Substitutions in a minibinder against a Butyrivibrio Hpt domain

Target, an Hpt domain-containing protein from an unclassified Butyrivibrio: MDSKKIVALREWGADTESAIKRMVGDEKFYLDLVDSFLSNNDWRDLCLKIEKKQYKDAFVISHRIKGSCADLSLTPLFTAMCELTDDLRNDEIRPTLETNLKIAGKLRDRLIETLN

Starting binder, 73 residues: MSRELRRELDEALARLERYVEHGREEQVEFYYDAYYGDSGLSPEEQRRSGERLFEEQSAHLAELLEESFARRA

Two binder helices lie across a mostly helical site. The target offers nonpolar surface at F29, L33 and F37 and at A70 and F78, alongside charged residues such as R22, D26, K66 and D71. All structures and binding outcomes here come from prediction, not measurement. Each design is compared with its parent, the best binder up to that point.

1. Q57H and L65R alter helix 2, where Q57 lies against target G67 and hydrogen-bonds to target S68 and D71, and L65 rests on target L33. The pair tends to worsen predicted binding greatly. No reliable bound arrangement emerges, so contacts cannot show which substitution is responsible.

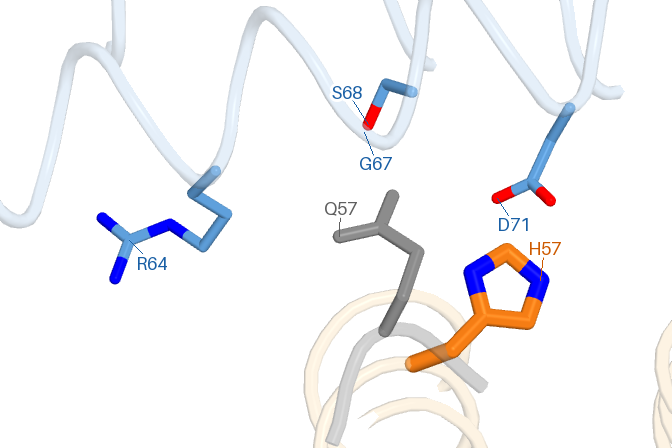
Q57H laid onto the parent's pose near target R64, G67, S68 and D71, with the old side chain gray, the new one orange and target residues blue. These views use one predicted model apiece and draw its polar contacts as dashes; the text follows the consensus of the predictions, so the two can differ.

2. Q27M and Y35F remove hydrogen-bonding groups from helix 1. Q27 bonds to target R22 and D71, and Y35 to the target backbone at H63 and G67. In comparison to the parent, this binder shows a large gain in predicted affinity and becomes the new parent. M27 lies against target R22 and A70, F35 contacts target H63, K66 and F78, and binder E26 gains a salt bridge to target R22. Nonpolar packing may repay the lost bonds, though neither substitution is tested alone.

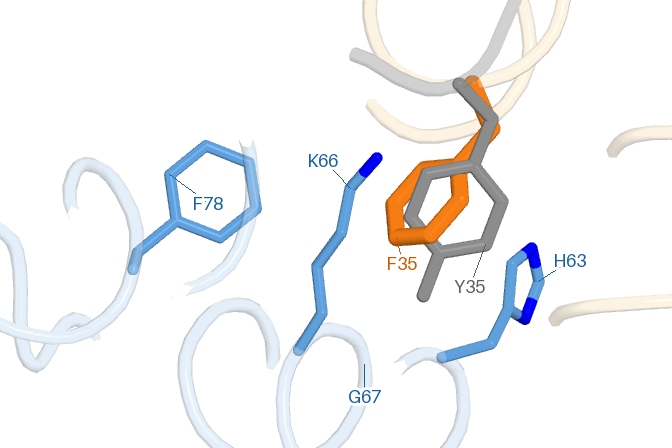
Y35F beside target H63, K66, G67 and F78.

3. Y31F and D33R change two helix 1 residues that have no persistent target contact in this parent. Together they make predicted binding stronger, and both are carried forward. F31 settles against target A70, while R33 finds no steady partner. The added nonpolar contact is a plausible cause, but the charge reversal could also contribute.

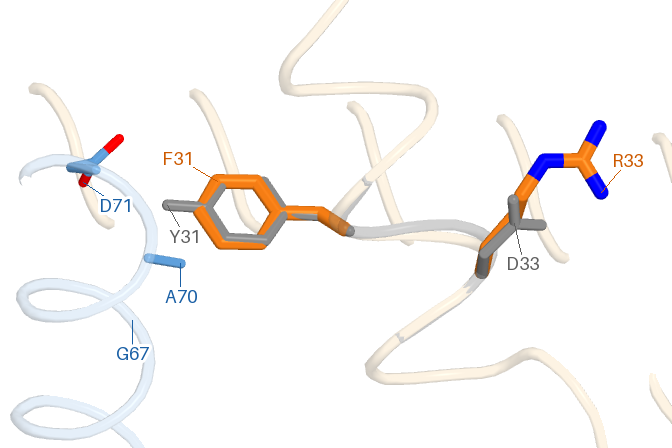
Y31F and D33R, with target G67, A70 and D71.

4. F31K replaces the ring on target A70, and Q57A removes a side chain that touches target G67 and now bonds to the backbone of target R64. The pair tends to leave predicted binding alone, and the parent stays. K31 forms a salt bridge with target D71 and bonds to the backbone of target G67, while A57 only grazes D71. The new polar contacts may offset those lost.

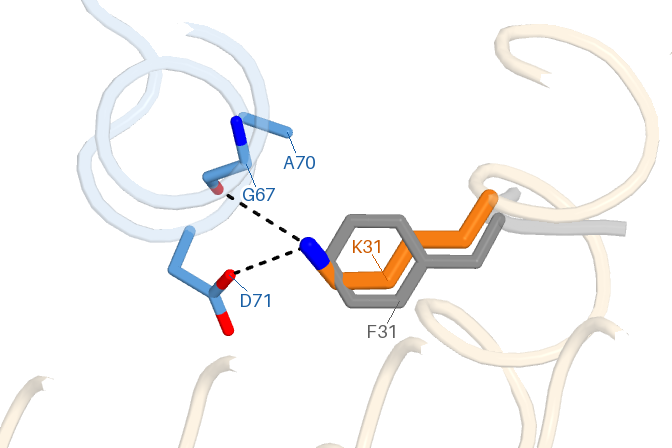
F31K near target G67, A70 and D71.

5. R15M and H60A affect both helices. R15 touches target F29 and forms a salt bridge with target D26, while H60 hydrogen-bonds to target D42 and leans on target R64. Relative to the parent, this binder shows a loss of predicted affinity. Both new residues retain the packing but lose the polar interaction, and either loss could be responsible.

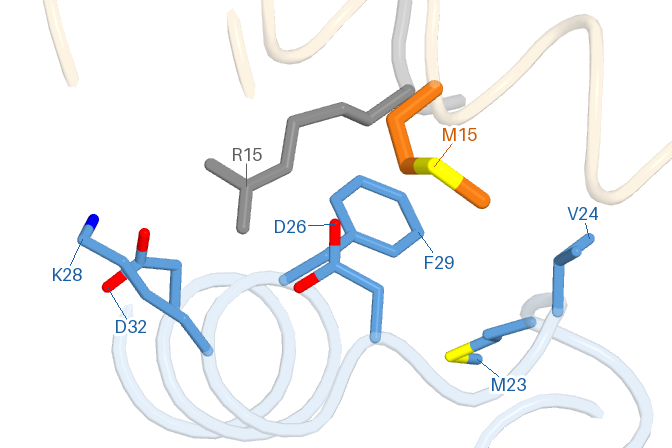
R15M near target D26, F29 and their neighbors.

6. F35D puts an acid in place of the ring contacting target H63, K66 and F78, and L65W enlarges the residue on target L33. They make modelled binding much weaker. D35 forms salt bridges with target K66 and R89 but leaves F78, and W65 reaches target F29 as well as L33. The salt bridges may not repay the lost aromatic packing, or tryptophan may displace helix 2, which loses contact with target F37.

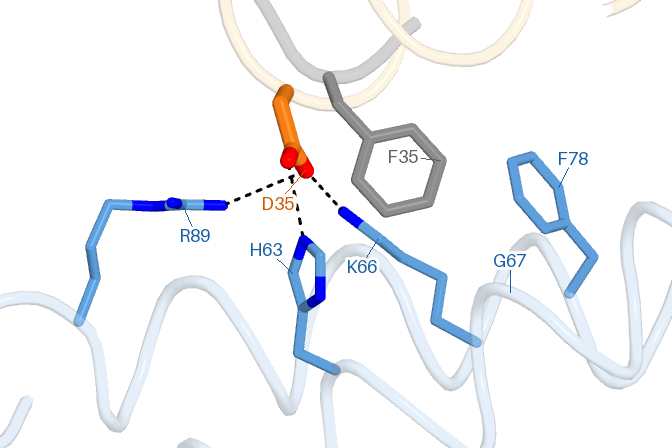
F35D among target H63, K66, F78 and R89.

7. R18I changes a residue that only brushes target V24 and D26, and H60E replaces the hydrogen-bond partner of target D42. The combination tends to worsen predicted binding sharply. The complex cannot be modelled with confidence, so repulsion between E60 and target D42 is only a chemical conjecture.

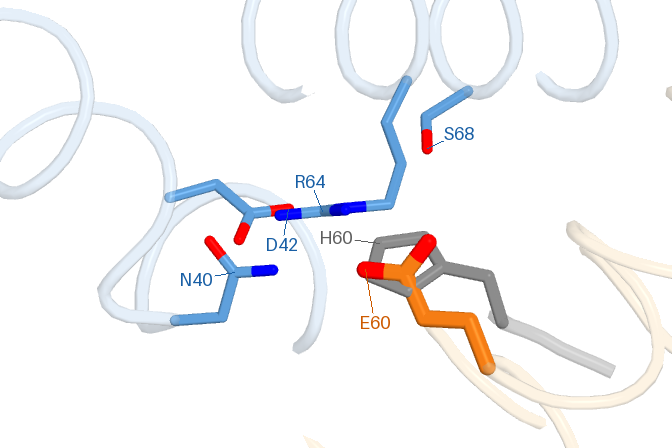
H60E laid onto the parent's pose near target N40, D42, R64 and S68.

8. A34E replaces an alanine at the fringe of target K66 and F78, and F35Y restores the hydroxyl to the ring against target H63, K66 and F78. Compared with the parent, this binder shows essentially no change in predicted affinity and is not kept. E34 makes no lasting contact, and Y35 packs as F35 does. Either ring appears acceptable, which hints that Q27M matters in design 2.

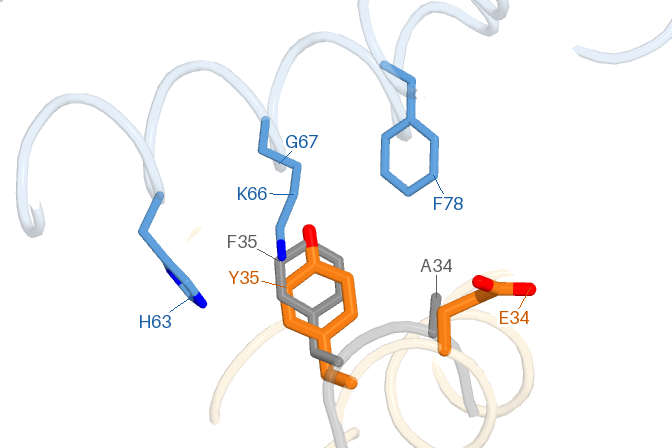
F35Y and A34E, with target H63, K66, G67 and F78.

9. R15G removes the side chain that meets target D26 and F29, and Y32A trims one with no stable target contact. They make predicted binding stronger, and this design becomes the parent. G15 scarcely reaches target F29 and A32 gains no partner, so the contacts do not explain the gain. The R15 salt bridge seems dispensable, which shifts suspicion in design 5 toward H60A.

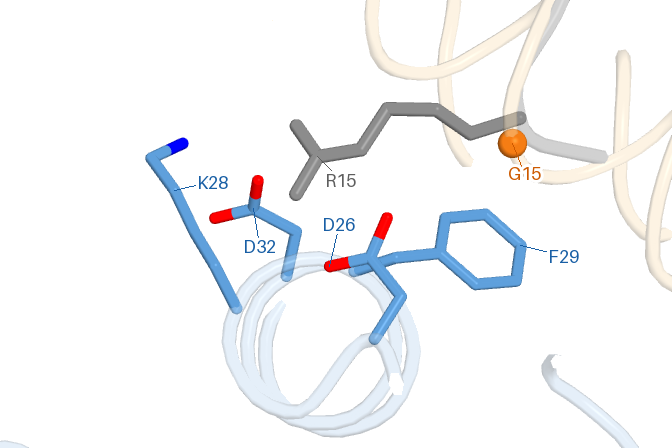
R15G near target D26, K28, F29 and D32.

10. H60Y and S68A replace residues that hydrogen-bond to target D42 and S36, respectively. The pair tends to leave computed binding unchanged, so the parent stays. Y60 bonds to target N40 and D42 and still leans on target R64, while A68 touches target S36 without a bond. Tyrosine appears able to do the histidine's job.

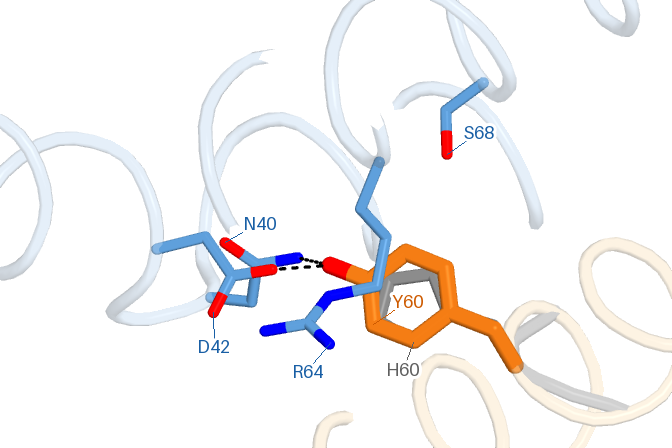
H60Y among target N40, D42, R64 and S68.

11. L16F and L65N change the leucines on target F29 and L33, respectively. Against the parent, this binder shows a large loss of predicted affinity. Both contacts persist and N65 adds a bond to target S36, but binder L64 leaves target F37. A polar amide probably suits target L33 poorly, although the bulk of F16 may also cost something.

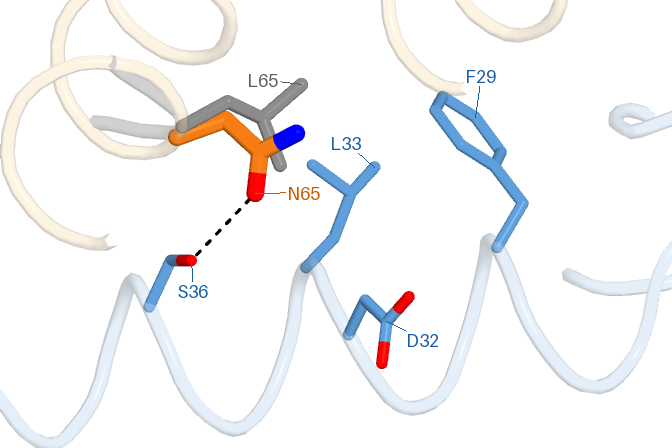
L65N beside target F29, D32, L33 and S36.

12. A12G shortens a residue that just grazes target F29, and L64S replaces the leucine against target F37 and N40. They make predicted binding scarcely different and are not retained. G12 remains marginal, and S64 hydrogen-bonds to target N40. That bond may compensate, or the packing at position 64 may contribute little.

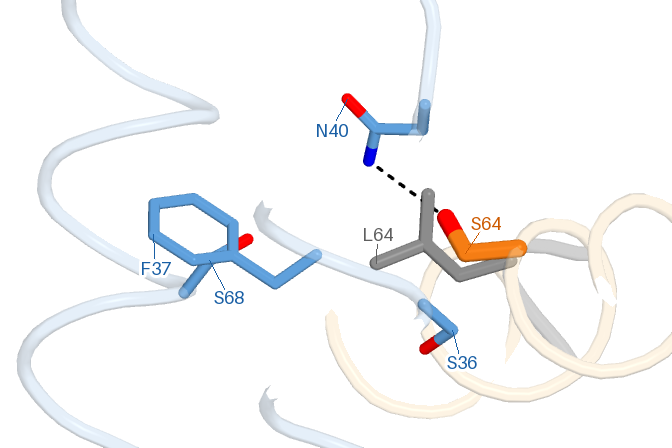
L64S near target S36, F37, N40 and S68.

13. F31W and L53F enlarge the residues resting on target A70 and H63, respectively. The pair tends to worsen predicted binding. W31 extends to target G67 and D71, F53 also reaches G67, and binder Q57 trades its contacts with target R64 for a bond to target S68. Crowding around target G67 may outweigh the extra contact.

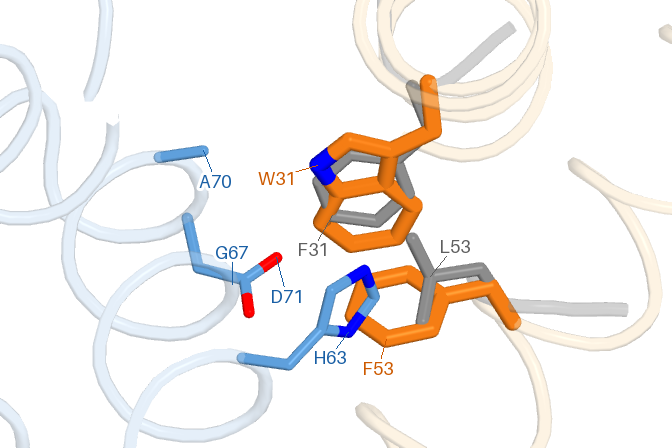
F31W and L53F, with target H63, G67, A70 and D71.

14. R18F replaces an arginine that, in this parent, forms a salt bridge with target D26, and H60P replaces the histidine on target D42 and R64. In comparison to the parent, this binder shows a large drop in expected affinity. F18 lies against target V24, while P60 holds no steady contact. Both polar links are gone, and proline probably disturbs helix 2 as well.

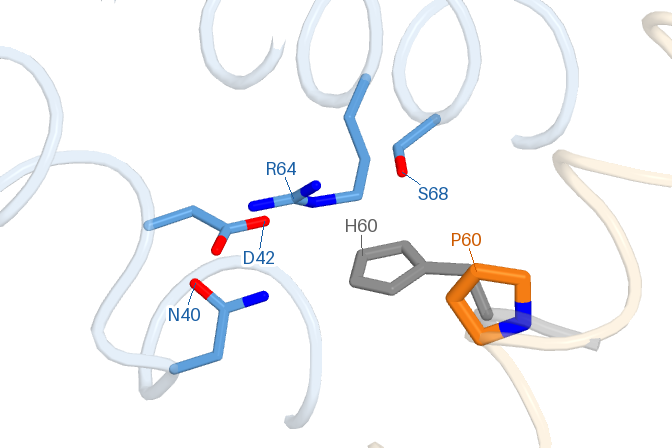
H60P near target N40, D42, R64 and S68.

15. L16A shrinks the residue on target F29, and F35L removes the ring spanning target H63, K66 and F78. They make predicted binding far weaker. A16 still touches target F29, but L35 keeps only target K66, and binder H60 loses its bond to target D42. Leucine seems unable to cover the same surface as a ring, though the smaller A16 may share the blame.

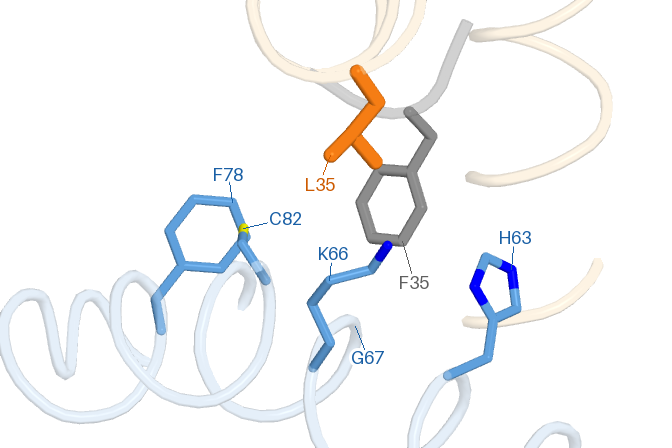
F35L among target H63, K66, F78 and C82.

16. F30W enlarges the ring on target A70 and F78, and L61H replaces the leucine against target L33 and D71. Together they tend to worsen modelled binding. W30 keeps the same partners, and H61 adds a bond to target D71 and contact with target S68. Burying a polar ring beside target L33 may cost more than the bond returns, or tryptophan may fit less well.

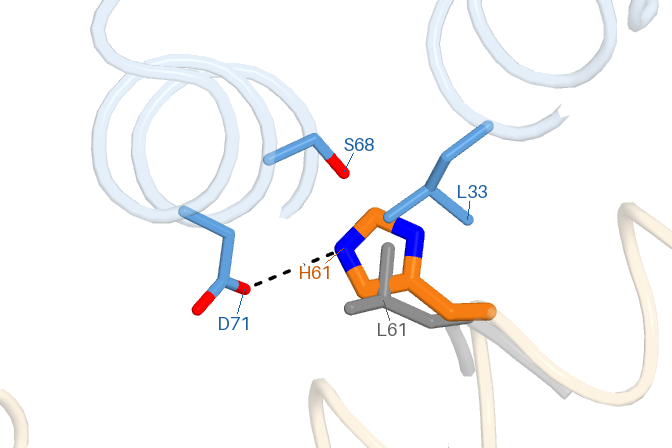
L61H beside target L33, S68 and D71.

17. Y19S removes a ring that lies along target R22 and M23 and bonds to target D71, while S68K replaces the serine bonded to target S36. Relative to the parent, this binder shows a large loss of predicted affinity. S19 retains only target M23, and binder M27 and L61 lose contact with target A70 and L33, respectively. K68 gains a salt bridge to target D35. Loss of the tyrosine is the likelier cause, though it is not isolated.

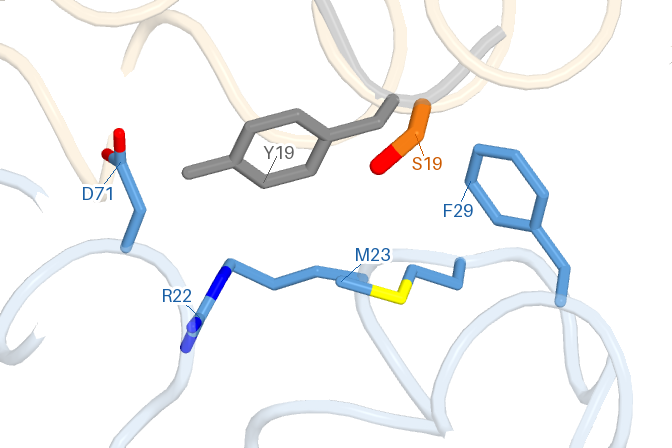
Y19S near target R22, M23, F29 and D71.

Design 9 ranks best overall and is predicted to bind far better than the starting binder. It carries Q27M, Y35F, Y31F, D33R, R15G and Y32A: MSRELRRELDEALAGLERYVEHGREEMVEFFARAFYGDSGLSPEEQRRSGERLFEEQSAHLAELLEESFARRA

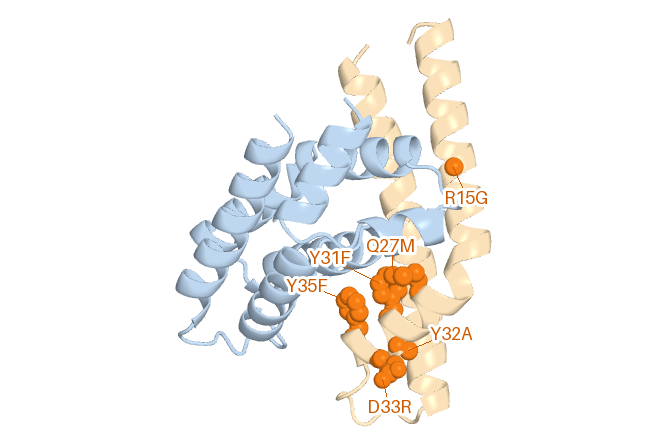
The final complex, with the target pale blue, the binder pale orange and side chains that differ from the start as orange spheres.

Because the substitutions come in pairs, preferences at single positions are inferences. On helix 1, the predictions favor nonpolar M27, F30 and F31 around target A70, phenylalanine or tyrosine at position 35 across target H63, K66 and F78, and Y19 against target R22, M23 and D71. They favor leucines at binder positions 16, 61 and 65 over target F29 and L33, and histidine or tyrosine at position 60 to hydrogen-bond with target D42.

Binder positions 12, 15, 34, 57, 64 and 68 each tolerate at least one replacement, and position 31 accepts lysine when paired with Q57A. The predictions disfavor designs that remove the ring at 19 or 35, replace L65 with a polar or bulky residue, place alanine, glutamate or proline at 60, or enlarge 31 and 53 together. A new salt bridge or hydrogen bond is not by itself a sign of better predicted binding.